Mutational analysis of a minibinder against a Borreliaceae cytoskeletal protein

The target is a polymer-forming cytoskeletal family protein from Borreliaceae.

Target sequence: MPVNIVDSYKWDCKLDSSLTFRGKLKFEGTLYLDSSFEGEISSKGGVLFIGKNSKVITNVVICDTLIVEGILKGNVNAASKVYLNSGCKIYGDVKTKKIFINDNIIFDGKCEMIKSNEIVDLFSFTVSQIKDTLQ

Starting binder sequence: DVLWVEVAPGVPLELRRDSSFRLEMEAEVRPKDGPPSSWERLSVTVEYRPPEGDDDREPTLRVKVRREPLN

In silico complex, binder last:
């Protein structure tokens, strides 16, 4: 069934390890991560998938696009979009331009929408329950 | 069509042969069932570039790995 955004990507790298990692991870490209990681993960322009068997504890994940099916504790700064796929649990604040939330997820945090370089209120704005705390 | 690179025991990277990829990792690693003293420091740099369209015989794969016990 082609309803899974994860399957639409040609992942440049997959890391599936039973080890626990604690530190810093930087990458360029698209990374399918199905391992536990604690620390910082960053990728300018990159796509990160946090798999169902992953637990990621971070101060911040920095990327272009984030897709989560596992557990993420920490904040997210995704320049373009975040997908919270079914079964994911995220604890922390999300900053992104677009967020896609599936059924059966836990999101405990605030979502701050990054505005485009244009005043978003080109039409009368509708206040969503997701609120920018800084503008 | 993938390239398998195990940069350290238990740290496999599956790289897609037709895509560029770069990874830098500075991390302490521990086996799931290992004691706290089993942490190791791992420094990994991987850079993969597939062959260019005109010349498909010059892929670039650079792997730099350093691993040591913490104590």
């Amino acid at each position: 069934m082609p309803v899974n955004i994860v399957d639409s990507y040609k992942w440049d790298c997959k890391l599936d390890s039973s080890l626990t990692f604690r530190g810093k991870l930087k990458f360029e490209g698209t990374l399918y991560l199905d391992s536990s990681f604690e620390g910082e993960i960053s990728s300018k322009g990159g796509v990160l998938f946090i798999g169902k068997n992953s637990k990621v504890i971070t101060n911040v994940v920095i990327c272009d696009t984030l897709i989560v099916e596992g557990i993420l504790k920490g904040n997210v700064n995704a320049a373009s979009k975040v997908y919270l796929n079914s079964g994911c649990k995220i604890y922390g604040d999300v900053k992104t331009k677009k967020i896609f939330i599936n059924d059966n997820i836990i999101f405990d945090g605030k979502c701050e929408m990054i505005k485009s370089n244009e005043i978003v209120d080109l039409f009368s704005f509708t206040v969503s329950q997701i609120k920018d705390t800084l503008q | 069509d993938v390239l398998w690179v195990e940069v350290a025991p238990g740290v496999p990277l599956e790289l897609r042969r037709d895509s560029s990829f770069r990874l830098e990792m500075e991390a302490e690693v521990r086996p799931k069932d290992g004691p706290p003293s089993s942490w190791e420091r791992l420094s990994v740099t991987v850079e993969y570039r597939p062959p260019e369209g005109d010349d498909d015989r010059e892929p670039t794969l650079r792997v730099k790995v350093r691993r040591e016990p913490l104590n």

Every structure and binding outcome described here comes from computation rather than experiment.

Trial 1. The binder mutations E24V, M25I and V29M make the modelled interaction weaker than that of the starting design, which remains the baseline. Binder M25 rests against target F21 and L25, whereas I25 only grazes target K24 and L25. Binder V24 keeps the backbone hydrogen bond to target K26, and M29 reaches target L19 as well as F21. The shorter, branched isoleucine may fill the hydrophobic patch less well than methionine, although the three mutations are not tested separately.

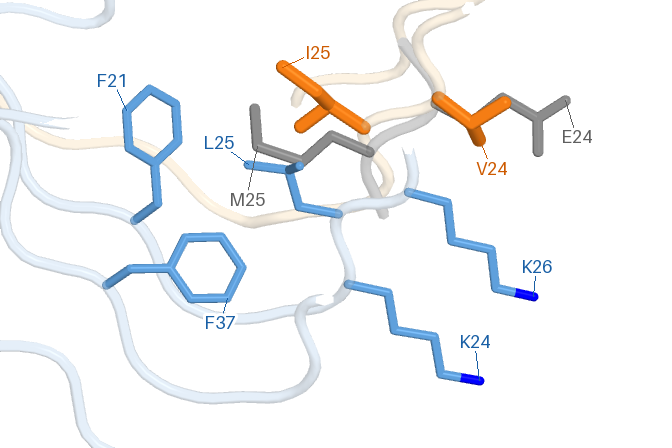
Binder M25I and E24V near target F21, K24, L25 and K26, with old side chains in gray, new ones in orange and target residues in blue. Each close-up shows one of several predicted models, with close polar atoms joined by dashes; the text goes by what most predictions agree on, which may be fewer bonds.

Trial 2. R16L, F21N and L23I are together strongly disfavored by the calculation, which finds no reliable placement for the binder. In the baseline, binder F21 contacts target D12, C13, F27, E28 and L31, binder R16 lies along target K10, W11 and D12, and binder L23 meets target L25. Exchanging a well-surrounded aromatic ring for a small polar amide is a plausible cause, but either accompanying mutation could contribute.

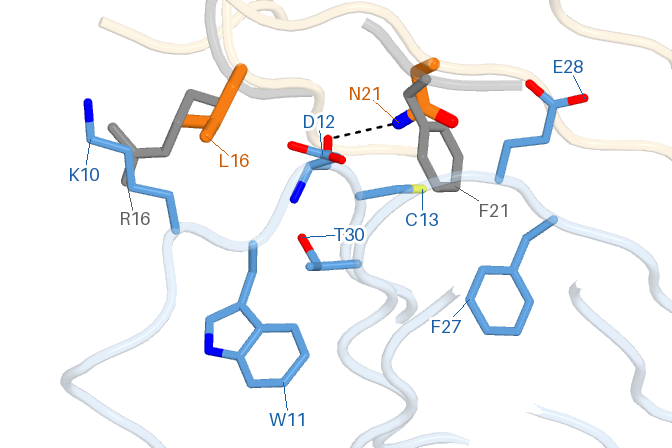
Binder F21N and R16L, shown with target K10, W11, D12, C13, F27 and E28.

Trial 3. With E14A and V29P, the modelled interaction is essentially unchanged, and the baseline is kept. Binder A14 gives up side-chain packing against target K14 but preserves the backbone hydrogen bond to it. Binder P29 touches target L19 in addition to the F21 that valine already meets. The glutamate side chain at position 14 may be dispensable, or its loss may be offset by the added nonpolar contact.

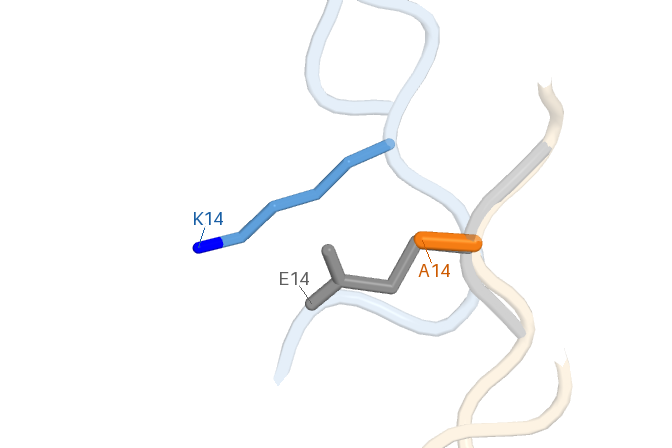
Binder E14A beside target K14.

Trial 4. The modelled interaction gets weaker with F21W, E28N and R30K. Binder W21 retains the contacts of phenylalanine and extends to target G29 and T30. Binder N28 and K30 keep their backbone hydrogen bonds to target R22 and T20, respectively, but neutral asparagine cannot form the salt bridge that glutamate makes with target R22. The missing charge pair may account for the decline, and the larger ring does not necessarily fit better because it touches more residues.

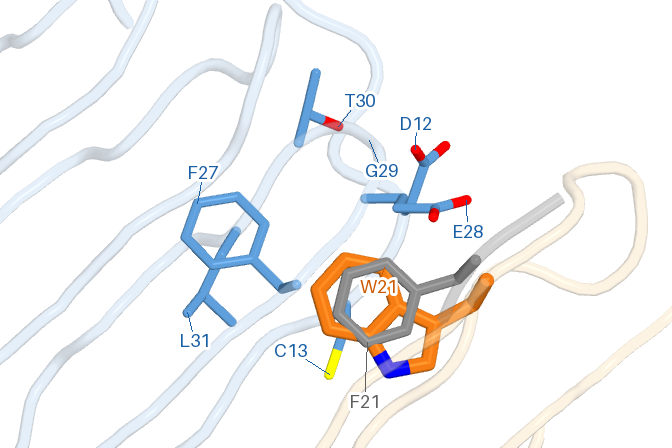
Binder F21W among target D12, C13 and F27 through L31.

Trial 5. The calculation strongly disfavors M25W with E28F. No dependable bound structure emerges, so only the baseline contacts can be interpreted. There, flexible binder M25 lies on target F21 and L25, and binder E28 pairs with the positive charge of target R22. Tryptophan may be too bulky for the first site, and phenylalanine offers no charge to the second.

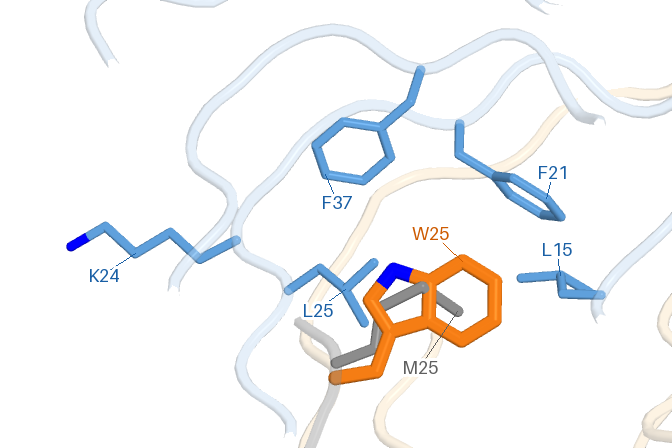
Binder M25W with target L15, F21, K24, L25 and F37.

Trial 6. G10L combined with E28T is heavily disfavored by the calculation, and the position of the binder becomes uncertain. Binder G10 sits in a loop and hydrogen-bonds through its backbone to target S17, possibly in a conformation that leucine adopts less readily. Threonine at binder position 28 cannot maintain the salt bridge to target R22. This suggests that the acid matters, though each of its replacements so far comes with other mutations.

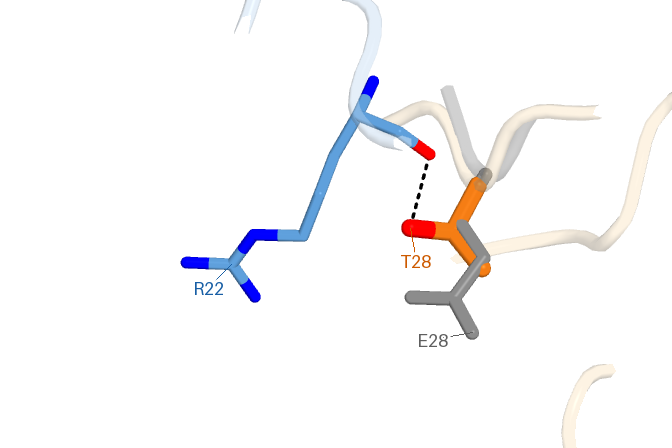
Binder E28T next to target R22.

Trial 7. P9G and R30E leave the modelled interaction much weaker. Binder loop position 9 has only marginal contact with target L19 before and after. Binder E30 loses the backbone hydrogen bond that arginine makes to target T20, and the nearby salt bridge between binder E28 and target R22 also disappears. The charge reversal may disturb this end of the strand pairing, while glycine may loosen the loop.

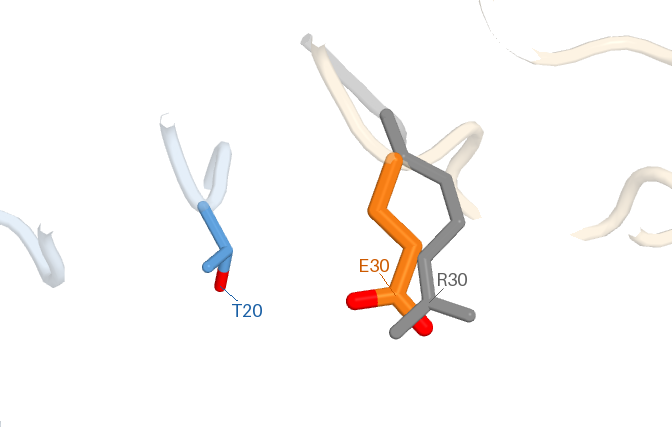
Binder R30E alongside target T20.

Trial 8. P12R, R17E and P59R produce no appreciable change in the modelled interaction and are not carried forward. Unlike proline, binder R12 has a backbone NH, and it forms a backbone hydrogen bond with target D16. However, binder E14 now lies close to the like charge of target D16, which may cancel the benefit. Binder loop positions 17 and 59 make no persistent target contact in either design.

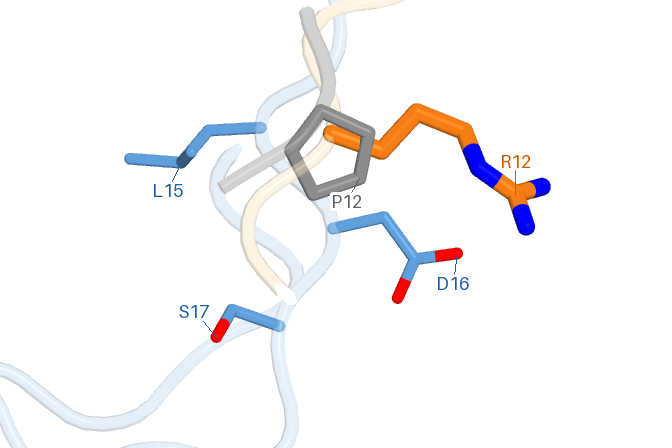
Binder P12R near target L15, D16 and S17.

Trial 9. A much weaker modelled interaction follows from E14G, E24Q and V29R. Binder G14 and Q24 keep their backbone hydrogen bonds to target K14 and K26, though glycine no longer packs against K14. Binder R29 lies on target L19 and F21, and binder W39 loses contact with target R22. A charged group is probably ill suited to that nonpolar surface, and glycine tends to destabilize strands, so either could contribute.

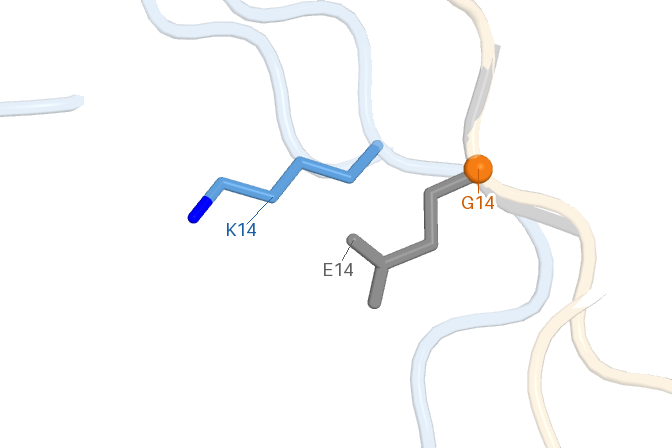
Binder E14G with target K14.

Trial 10. L15N, R30K and K32L are strongly disfavored by the calculation, with no trustworthy model of the complex. In the baseline, binder L15 sits against target C13, binder R30 bonds to the backbone of target T20, and binder K32 only brushes target S18. Since K30 is compatible with strand pairing in trial 4, suspicion falls more on the polar asparagine at a hydrophobic contact, although an effect of K32L is not excluded.

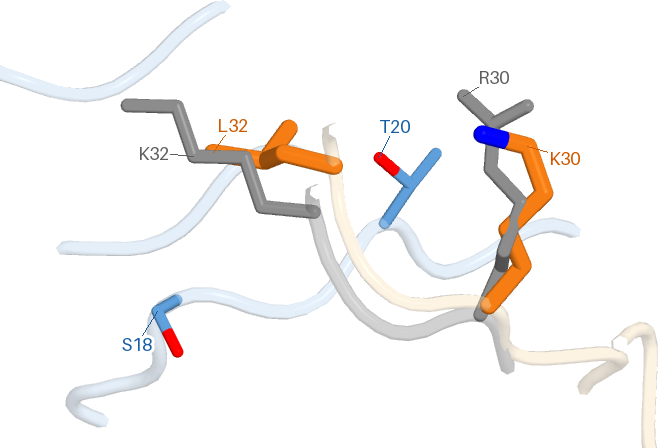
Binder K32L and R30K with target S18 and T20.

Trial 11. With L23M and V65A, the modelled interaction gets stronger, and this design becomes the baseline. Binder L23, in the third strand, contacts target L25, while the longer, unbranched M23 spans target L25 and F27. Binder V11 and V29 also gain packing against target L19, although the hydrogen bond from binder G10 to target S17 is lost. Binder position 65 has no lasting target contact, so broader hydrophobic coverage by methionine is the likelier explanation, but the pair is tested only together.

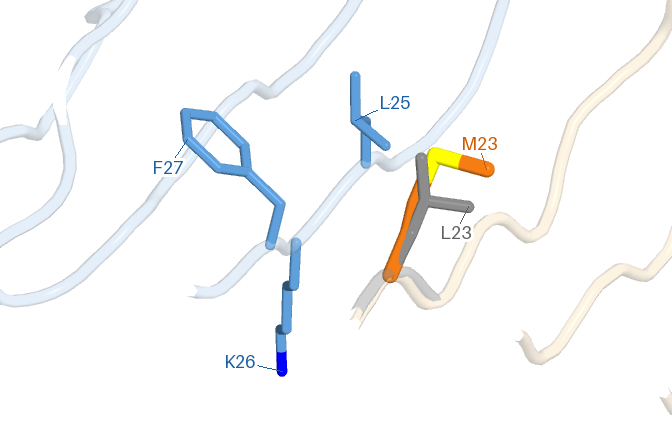
Binder L23M beside target L25, K26 and F27.

Trial 12. Relative to the new baseline, the calculation strongly disfavors M23Q, E24A and A27V, and it cannot place the binder with confidence. Glutamine is similar to methionine in length but would bring a polar amide to target L25 and F27. In the baseline, binder E24 bonds to target K26 through its backbone, and binder A27 lightly touches target R22, G23 and K24. Lost hydrophobic character at position 23 and added bulk at position 27 are both possible causes.

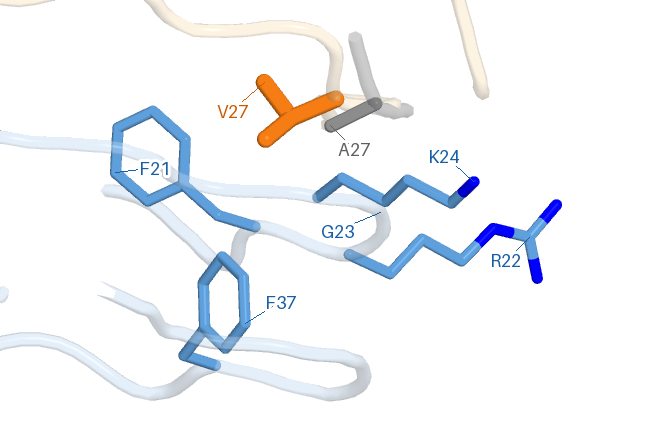
Binder A27V near target F21, R22, G23, K24 and F37.

Trial 13. The modelled interaction becomes much weaker with L13T and M23F. Binder T13 still meets target C13 and L15, and binder F23 still meets target L25 and F27. Only the packing of binder K32 against target S18 is lost, so the contacts do not explain the size of the drop. Threonine may bury less nonpolar surface than leucine, or the rigid ring may fit less comfortably than methionine.

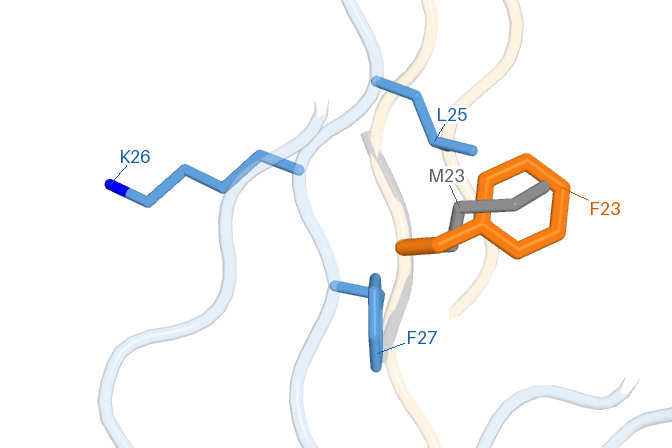
Binder M23F, shown with target L25, K26 and F27.

Trial 14. M23L, A27L and V29I greatly weaken the modelled interaction. Returning binder position 23 to leucine removes its contact with target F27, and binder I29 keeps target F21 but loses L19. Binder L27 now reaches target F21, G23 and F37, while binder M25 no longer packs against target F21. The larger residue at position 27 may displace its neighbor, adding to the probable cost of reversing L23M.

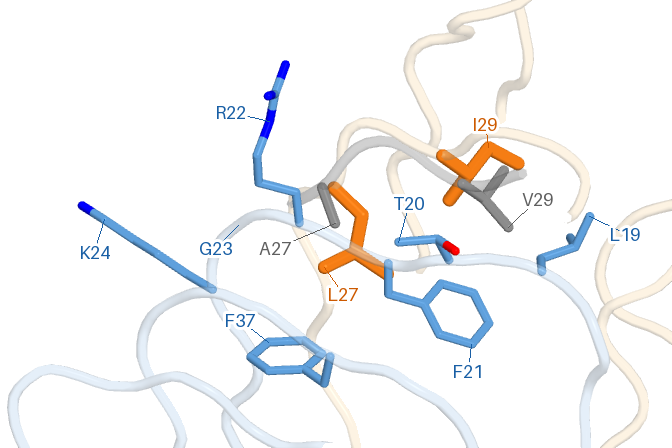
Binder A27L and V29I with target L19 through K24 and F37.

Trial 15. S20D, Y48L and T60D are favored by the calculation, and all three enter the baseline. Binder D20, in a loop, only skims target D12, E28 and G29, and binder positions 48 and 60, in the fourth and fifth strands, have no consistent target contact. Binder R16 gains a salt bridge to target D12 and no longer sits near the positive charge of target K10, though it loses contact with target W11. Improved charge pairing may explain the gain, but the effect appears indirect and cannot be assigned to one mutation.

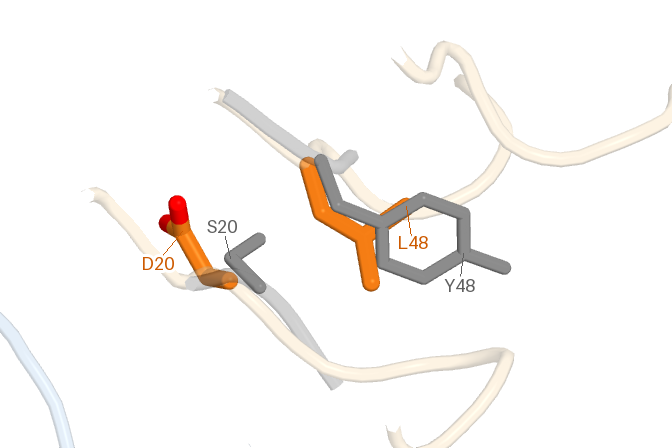
Binder S20D and Y48L, with no target residue near enough to be drawn.

Trial 16. E26D and A27V make the modelled interaction weaker, so the baseline stands. Binder D26 preserves the backbone hydrogen bond to target K24, and binder V27 packs against target F21, R22, G23 and F37, where alanine makes little contact. Elsewhere, binder L13 loses target C13 and binder L42 loses target F21. As in trial 14, extra bulk at position 27 may gain local contacts at the expense of others, though the shorter acid at position 26 could also matter.

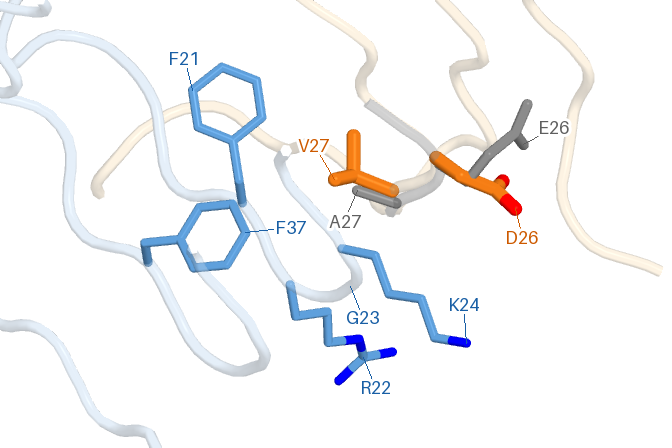
Binder A27V and E26D beside target F21 through K24 and F37.

The best design overall is that of trial 15, which carries S20D, L23M, Y48L, T60D and A65 from the V65A mutation. Its modelled interaction is much stronger than that of the starting design, and its interface is predicted with confidence.

Final binder sequence: DVLWVEVAPGVPLELRRDSDFRMEMEAEVRPKDGPPSSWERLSVTVELRPPEGDDDREPDLRVKARREPLN

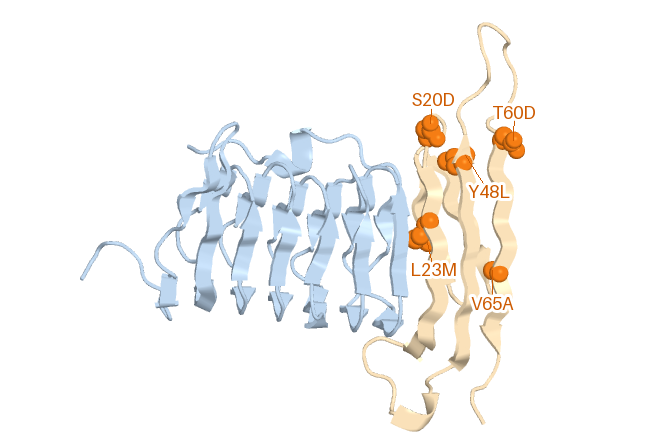
The final complex, with the target in pale blue, the binder in pale orange and side chains that differ from the start as orange spheres.

The predictions favor a binder that pairs with this target backbone to backbone along two strands. Binder R22, E24, E26, E28 and R30 hydrogen-bond to target E28, K26, K24, R22 and T20, respectively, and binder loop residue K32 continues the series to target S18. On the other strand, binder E14 and R16 pair with target K14 and D12.

Between these bonds, the favored side chains are hydrophobic. Leucines at binder positions 13 and 15 cover target C13, and phenylalanine at binder position 21 lies against target D12, C13 and F27. Flexible methionines at binder positions 23 and 25 together cover target F21, L25 and F27, while valines at binder positions 11 and 29 meet target L19. The calculation also prefers designs that keep a small alanine at binder position 27 and two salt bridges, from binder R16 to target D12 and from binder E28 to target R22.

On the binder, the predictions argue against polar or charged residues at the hydrophobic positions, aromatic rings at 23 or 25, larger residues at 27, loss of the acid at 28, an acid at 30 and glycine at 14. Additional contacts alone do not ensure a stronger modelled interaction. Because every trial combines mutations, these preferences for individual positions remain inferences.